Student: The target is a cyclophilin TM1367-like domain-containing protein.

Target sequence: MKITIAIEDEEFAATFTKEFSPKTVEKIVDSLPIESEVMTWGDEVYFDIPVEMEEENAKETVSKGDLGYWPAGRTLCIFYGKTPLSESEENIIPASAVNIVGRIAEPDRLKRIDPKGGERIRVSEWY

Starting minibinder: NERLEARRRALIRLIKILRFLMDYWESRGDNSERVRKILETLEEQIRIAKIKLRIIEEELEQQ

In silico complex, binder last:
């Protein structure tokens, strides 16, 4: 499913995929559009979403460009580089296991934007 | 000013989340080197977030 992620005036193409966490993806899609506030942790953006889900094939490592739902925080996460727990961009370690739900295009552009926290973020269906 | 308040709220949430993670890893009873490094990183991240929070709070007082 194609979606748009907007951080302030910057729009990113993204996709949800049911490959790993289909129930989580369904709940997120049912909640669109989502508007929230950016939080950051290293090269990770995360934000509250109105979705409560347990772990669903959750992963302890993720790849640059992954979208994950973090059950412990009830947030959607965007991984665009190393978290403080990661030793490389090839093996990104989230704070705890996340349900993989999709991918974002242009993670290096998100890194260059370098969000600071507090930015408005919107997730919506792609038109 | 509104942007600074939003950043302040985000840092307060981050500190709460990092404390929750410290409690999670400590409660496991896992004394491995891996977990020790995780806890050390979390403590450092809390310290950094608190410094950033103080800076933002000082800026808000001057506005």

Tutor: Every structure and outcome here reflects how a prediction model sees the interface, and none is a laboratory measurement.

Student: What happens with Ile17Val and Ile38Thr in the binder?

Tutor: The design ranks about level with the parent sequence, which stays. Ile17, on the first helix, rests against the target's Tyr46 and Trp70, while Ile38, on the second, meets its Leu85. Both replacements shrink a hydrophobic side chain, but the variant has no reliable pose from which to read new contacts.

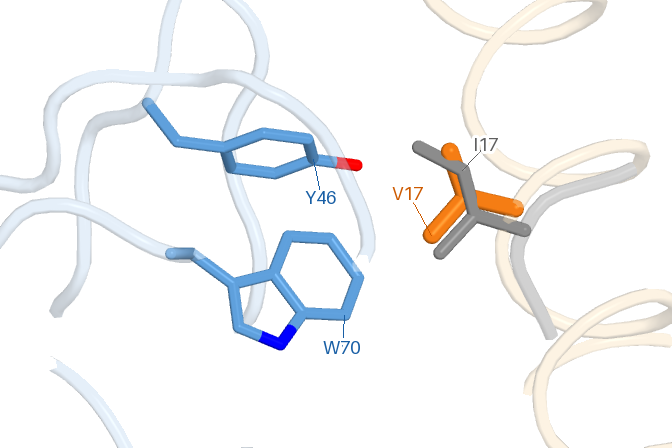
Ile17Val beside the target's Tyr46 and Trp70, with the old side chain gray, the new one orange and target residues blue. Here and below, any dashes link polar atoms that lie close in one sampled model; the text follows the consensus of the predictions, so the two can differ.

Student: What about Arg9Tyr with Arg13Tyr?

Tutor: Computed binding goes down. These first-helix arginines form salt bridges, Arg9 with the target's Glu37 and Arg13 with its Asp48. Uncharged tyrosine cannot do that, which is a plausible cause, although the new pose is uncertain.

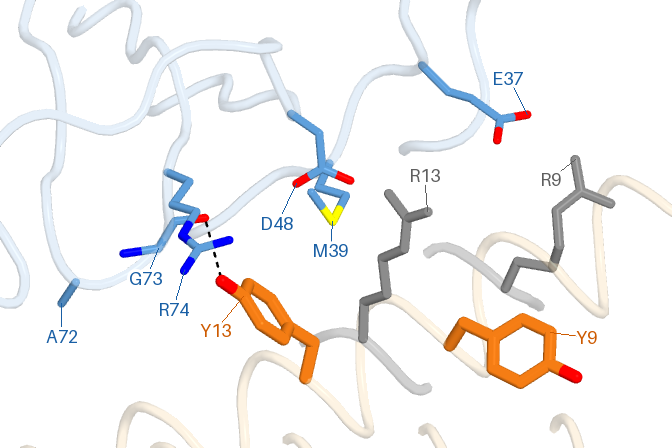
Arg9Tyr and Arg13Tyr with the target's Glu37, Met39 and Asp48.

Student: And Arg9Lys with Gln45Leu?

Tutor: This pair underperforms in silico. Lysine keeps the positive charge that suits the target's Glu37, but has a shorter reach. Leucine removes a polar group from the second helix, beside the target's Pro84. Without a trustworthy pose, the cause remains open.

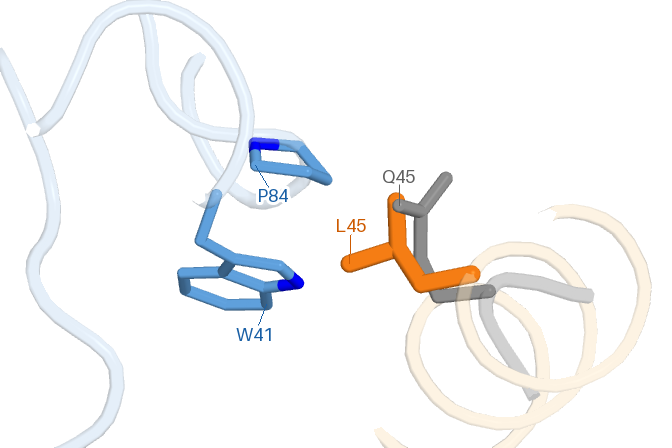
Gln45Leu near the target's Trp41 and Pro84, with the variant laid onto the earlier design's pose.

Student: How do Thr41Trp and Leu42Met fare?

Tutor: They rank lower. The binder's Thr41 lies against the target's Pro84 and Leu85, and Leu42 touches the target's Trp41. A tryptophan may be too bulky for threonine's place, but the model cannot position this design with confidence.

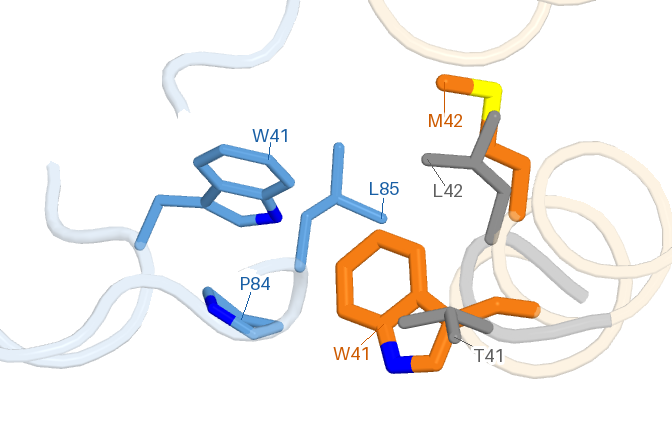
Thr41Trp and Leu42Met beside the target's Trp41, Pro84 and Leu85.

Student: What do Ala10Ser and Leu14Ala do?

Tutor: Computed binding goes up sharply, and this becomes the parent sequence. Both sit on the first helix. Ser10 keeps alanine's contact with the target's Gly117 and adds a hydrogen bond to the backbone of its Val38. Leu14 leans on the target's Trp41, whereas Ala14 only grazes its Met39 and Tyr46. The hydroxyl may anchor the helix while the smaller neighbor lets it settle, though their contributions cannot be separated.

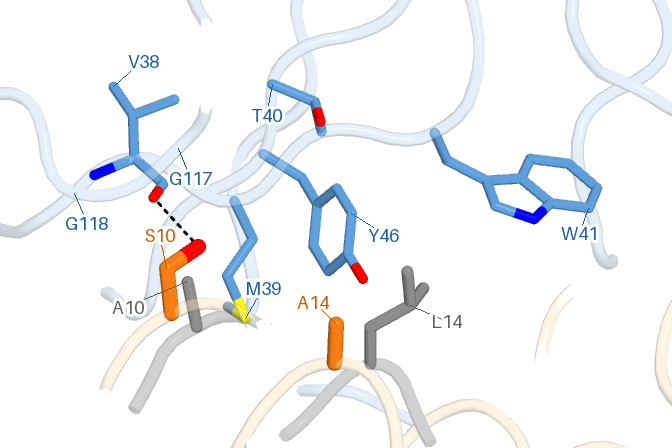
Ala10Ser and Leu14Ala among the target's Val38, Met39, Trp41, Tyr46 and Gly117.

Student: What comes of Arg13Lys and Leu21Pro?

Tutor: They are expected to reduce affinity. Lys13 preserves the contacts with the target's Met39 and Asp48, and Pro21, like leucine, meets its Trp70 and Ala95. Nearby contacts shift, but explain little. Proline lacks the backbone NH that a helix needs, so I suspect strain in the first helix.

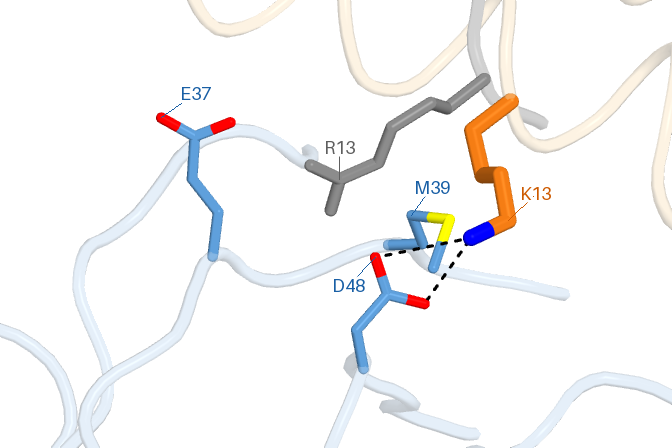
Arg13Lys beside the target's Glu37, Met39 and Asp48.

Student: And Leu21Tyr together with Ile38Thr?

Tutor: That design ranks far lower. Tyrosine may crowd the space leucine fills by the target's Trp70 and Ala95, while threonine offers its Leu85 less hydrophobic surface. Ile38Thr also appears in the pair that changes little, which casts suspicion on tyrosine, but the background differs and this pose is unreliable.

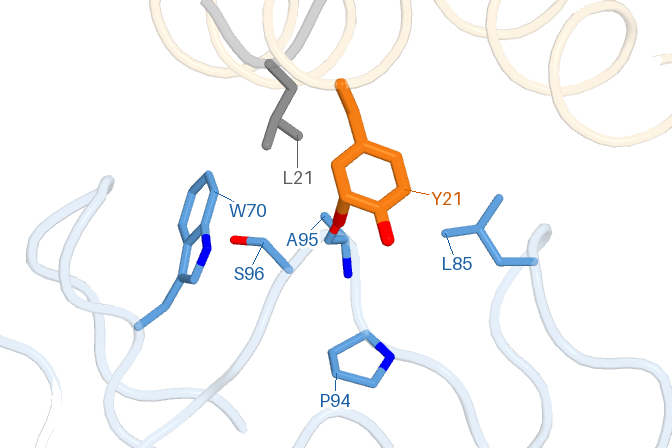
Leu21Tyr near the target's Trp70, Ala95 and Ser96.

Student: What about Ala14Ser with Gln45Glu?

Tutor: Computed binding holds steady, and the parent sequence stays. Ser14 remains small, brushing the target's Thr40 as well as Met39 and Tyr46. Glu45 keeps the contact with the target's Pro84 and reaches its Trp41, with no evident net benefit.

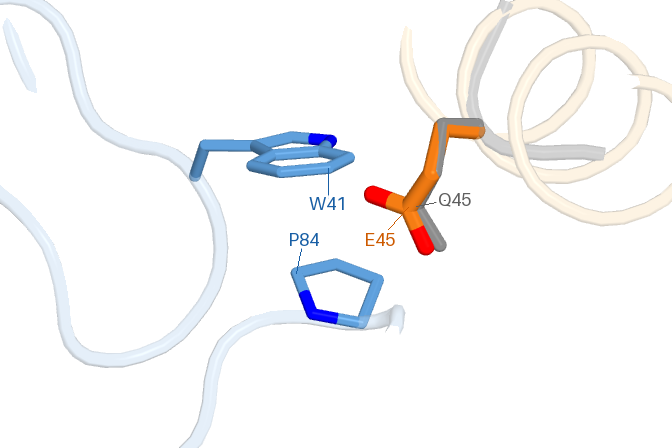
Ala14Ser and Gln45Glu, shown at position 45 beside the target's Trp41 and Pro84.

Student: What does Ile17Asn do by itself?

Tutor: It outperforms the parent sequence in silico and is carried forward. Isoleucine lies against the target's Met39, Tyr46 and Trp70. Asparagine gives up Met39, keeps Trp70 and hydrogen-bonds to Tyr46, while the binder's Phe20 gains contact with Trp70. Tyrosine carries a hydroxyl, so this aromatic patch plausibly rewards a polar partner.

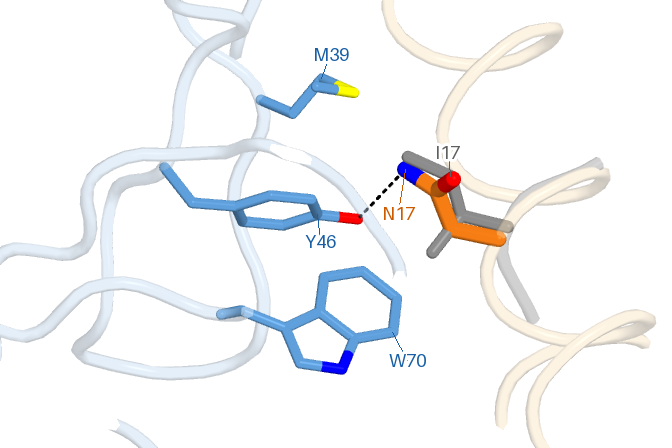
Ile17Asn with the target's Met39, Tyr46 and Trp70.

Student: How about Phe20Leu and Gln45Ser?

Tutor: The pair is expected to enhance affinity, and both join the parent sequence. Leu20, on the first helix, covers the target's Trp70 and Ala72 as phenylalanine does, with less bulk. Ser45 trades contact with the target's Pro84 for a hydrogen bond to its Trp41, whose ring NH suits a hydroxyl partner. Either could account for the gain. The binder's Asn17 now rests against Tyr46, so its hydrogen bond may not be a fixed feature.

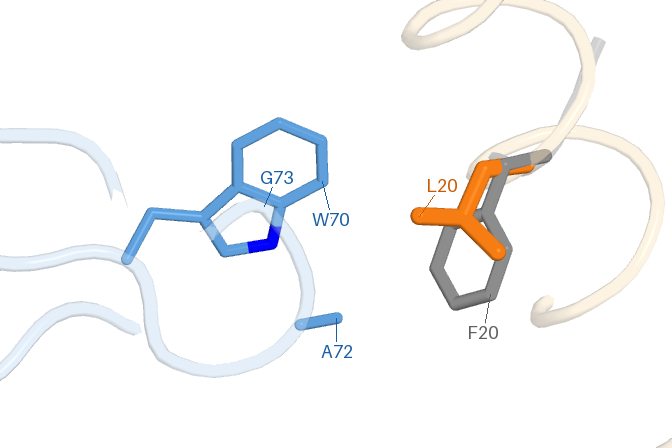
Phe20Leu beside the target's Trp70, Ala72 and Gly73.

Student: What happens with Arg13Leu and Asn17Trp?

Tutor: Computed binding drops. Leu13 loses the salt bridge to the target's Asp48 and scarcely reaches its Met39. Trp17 spreads beyond Tyr46 and Trp70 to the target's Met39 and Gly73. That extra surface may fail to repay the lost charge pair, or may itself fit awkwardly.

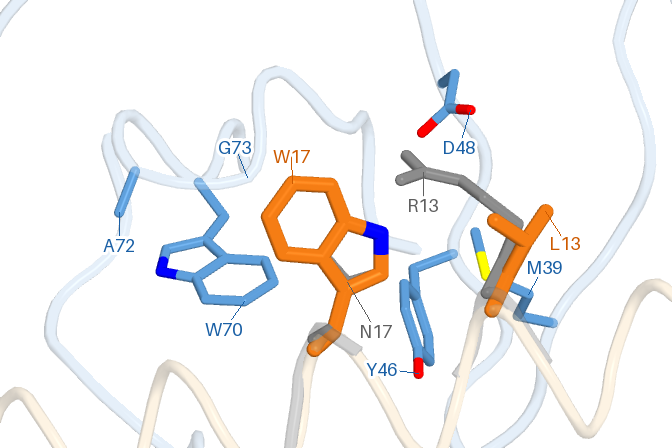
Arg13Leu and Asn17Trp among the target's Met39, Tyr46, Asp48, Trp70 and Gly73.

Student: And Ala14Tyr with Leu18Thr?

Tutor: This design underperforms badly in silico. Tyr14 presses against the target's Met39, Trp41 and Tyr46 and hydrogen-bonds to Trp41. However, the binder's Thr18 loses leucine's contact with that tryptophan, and Asn17 loses Tyr46. The large ring may disturb how the first helix sits, or Leu18 may be badly missed. New contacts alone do not ensure a better prediction.

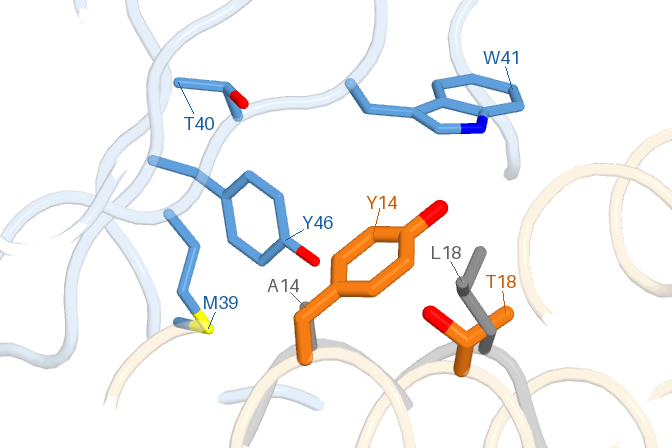
Ala14Tyr and Leu18Thr near the target's Met39, Trp41 and Tyr46.

Student: What does Leu21His do?

Tutor: It ranks about the same, so leucine stays. Histidine keeps the target's Trp70 and Ala95 and adds a hydrogen bond to its Ser96, but the binder's Trp25 loses contact with that serine. The gain and loss may cancel.

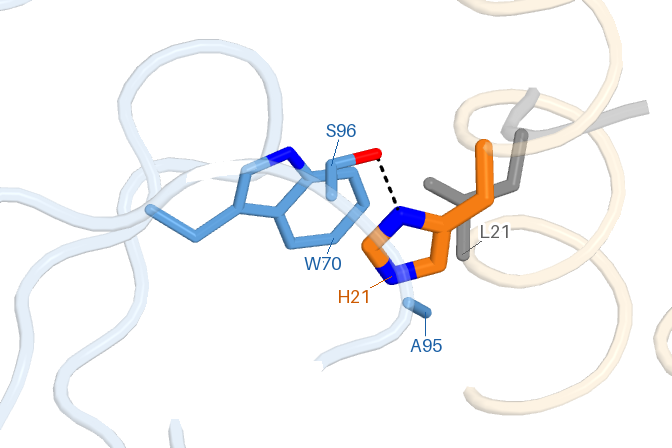
Leu21His with the target's Trp70, Ala95 and Ser96.

Student: And Leu42Glu?

Tutor: It is expected to reduce affinity greatly. Leu42, on the second helix, only skims the target's Trp41 and Ala95, and glutamate retains just the faint Ala95 contact. So small a change hardly explains the result. Perhaps a charge is costly in these nonpolar surroundings, or leucine helps hold the binder's helices together.

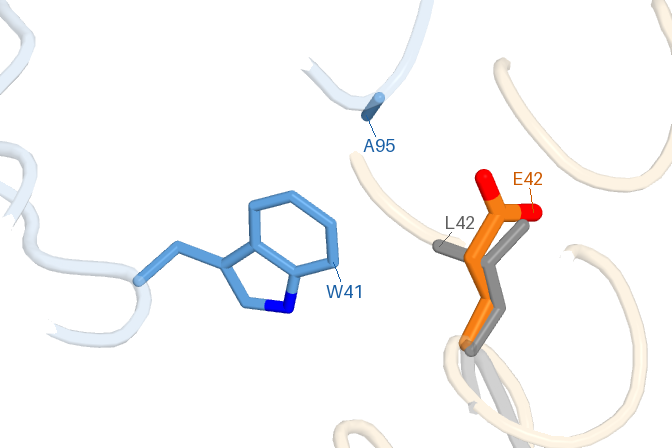
Leu42Glu near the target's Trp41 and Ala95.

Student: How does Asn17Tyr compare?

Tutor: Computed binding is essentially unchanged, and asparagine stays. Tyrosine keeps the target's Tyr46 and Trp70, extends to its Met39, Gly73 and Thr75, and hydrogen-bonds to its Asp48. The site evidently has room for a ring with a polar tip, but the wider contact brings no clear advantage.

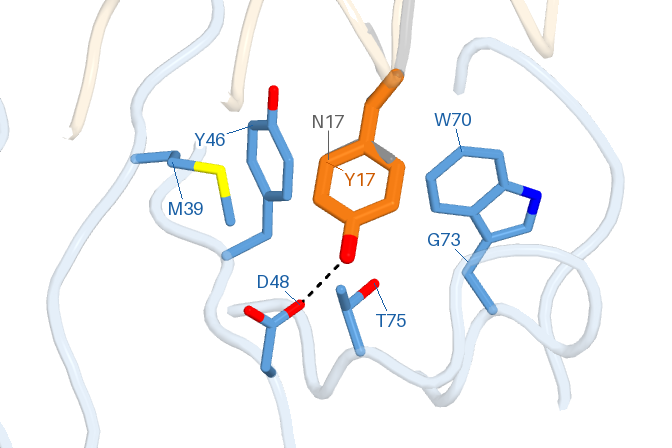
Asn17Tyr among the target's Met39, Tyr46, Asp48, Trp70, Gly73 and Thr75.

Student: What about Arg13Lys alone?

Tutor: The design ranks alongside the parent sequence, which keeps arginine. Lysine also lays its chain against the target's Met39 and forms the salt bridge to Asp48, so a long, positive side chain seems sufficient. This points toward proline as the trouble in the earlier pairing with Leu21Pro.

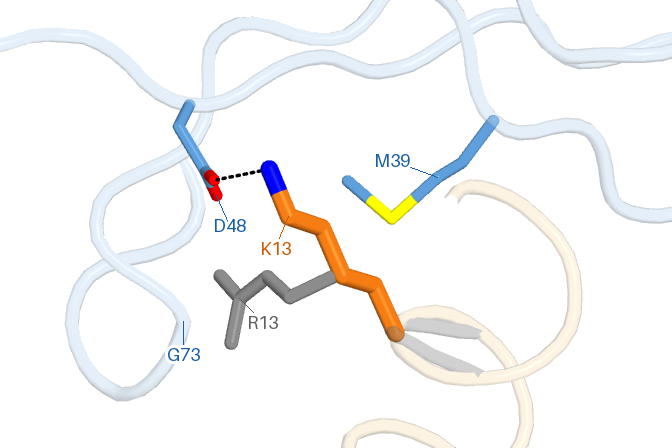
Arg13Lys beside the target's Met39, Asp48 and Gly73.

Student: And Asn17Tyr combined with Leu21His?

Tutor: They perform about as well as the parent sequence in silico, and neither is kept. Tyr17 again hydrogen-bonds to the target's Asp48 and His21 to its Ser96, while the binder's Trp25 again loses Ser96. Combining these neutral replacements reveals no hidden benefit.

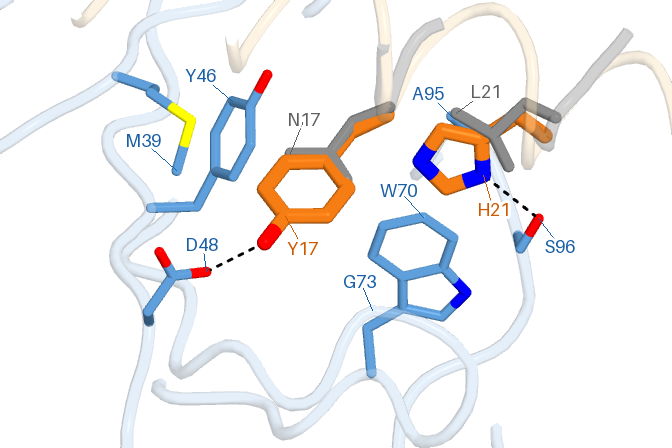
Asn17Tyr and Leu21His with the target's Tyr46, Asp48, Trp70, Ala95 and Ser96.

Student: What do Leu20Phe and Leu42Phe give?

Tutor: A design that ranks lower. Phe20 meets the same target residues as leucine, Trp70 and Ala72, while Phe42 sits more fully against the target's Trp41, Leu85 and Ala95. The binder's Trp25 loses Ser96, and Asn17 switches back to hydrogen-bonding with Tyr46. The added bulk may shift the helices, but neither ring can be singled out.

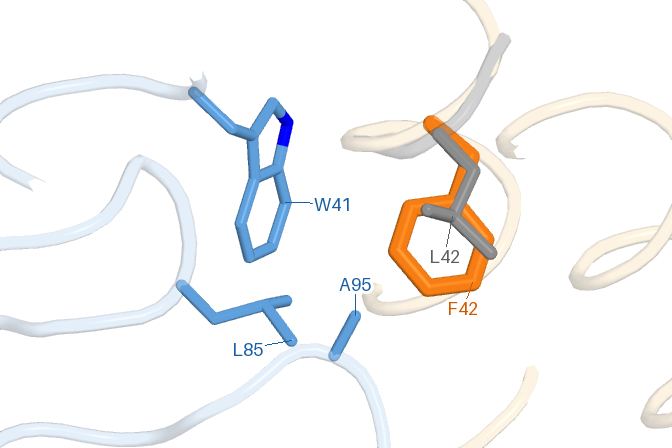
Leu20Phe and Leu42Phe, shown at position 42 beside the target's Trp41, Leu85 and Ala95.

Student: Which design is best overall?

Tutor: The one carrying Ala10Ser, Leu14Ala, Ile17Asn, Phe20Leu and Gln45Ser. It ranks far higher than the start, and its interface is predicted with confidence.

Final sequence: NERLEARRRSLIRAIKNLRLLMDYWESRGDNSERVRKILETLEESIRIAKIKLRIIEEELEQQ

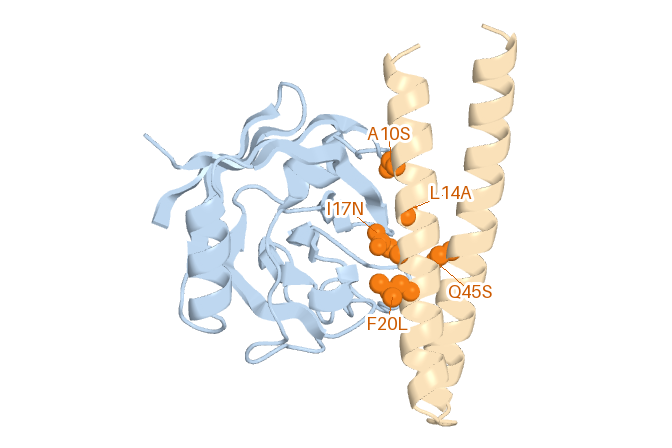
The final complex, with the target pale blue, the binder pale orange and side chains that differ from the start as orange spheres.

Student: So what does this target want from a binder?

Tutor: The predictions favor a first helix with positive side chains at 9 and 13, facing the target's Glu37 and Asp48, and lysine serves as well as arginine at 13. They favor serine at 10, reaching the target's Val38 backbone, alongside a small residue at 14. Position 17 suits asparagine or tyrosine against the target's Tyr46 and Trp70. Leucines at 18, 20 and 21 cover the target's Trp41, Trp70, Ala72 and Ala95, with histidine tolerated at 21. The binder's Tyr24 and Trp25 also meet the target's Ser96, though neither is varied.

On the second helix, the favored design keeps Ile38 and Thr41 against the target's Pro84 and Leu85 region, leucine at 42, and serine at 45 to hydrogen-bond with the target's Trp41.

The clearest thing to avoid is glutamate at 42. With less certainty, because the evidence comes from pairs, the predictions also disfavor removing the positive charges, putting proline or tyrosine at 21, shrinking Leu18, and placing large rings at binder positions 14, 41 or 42.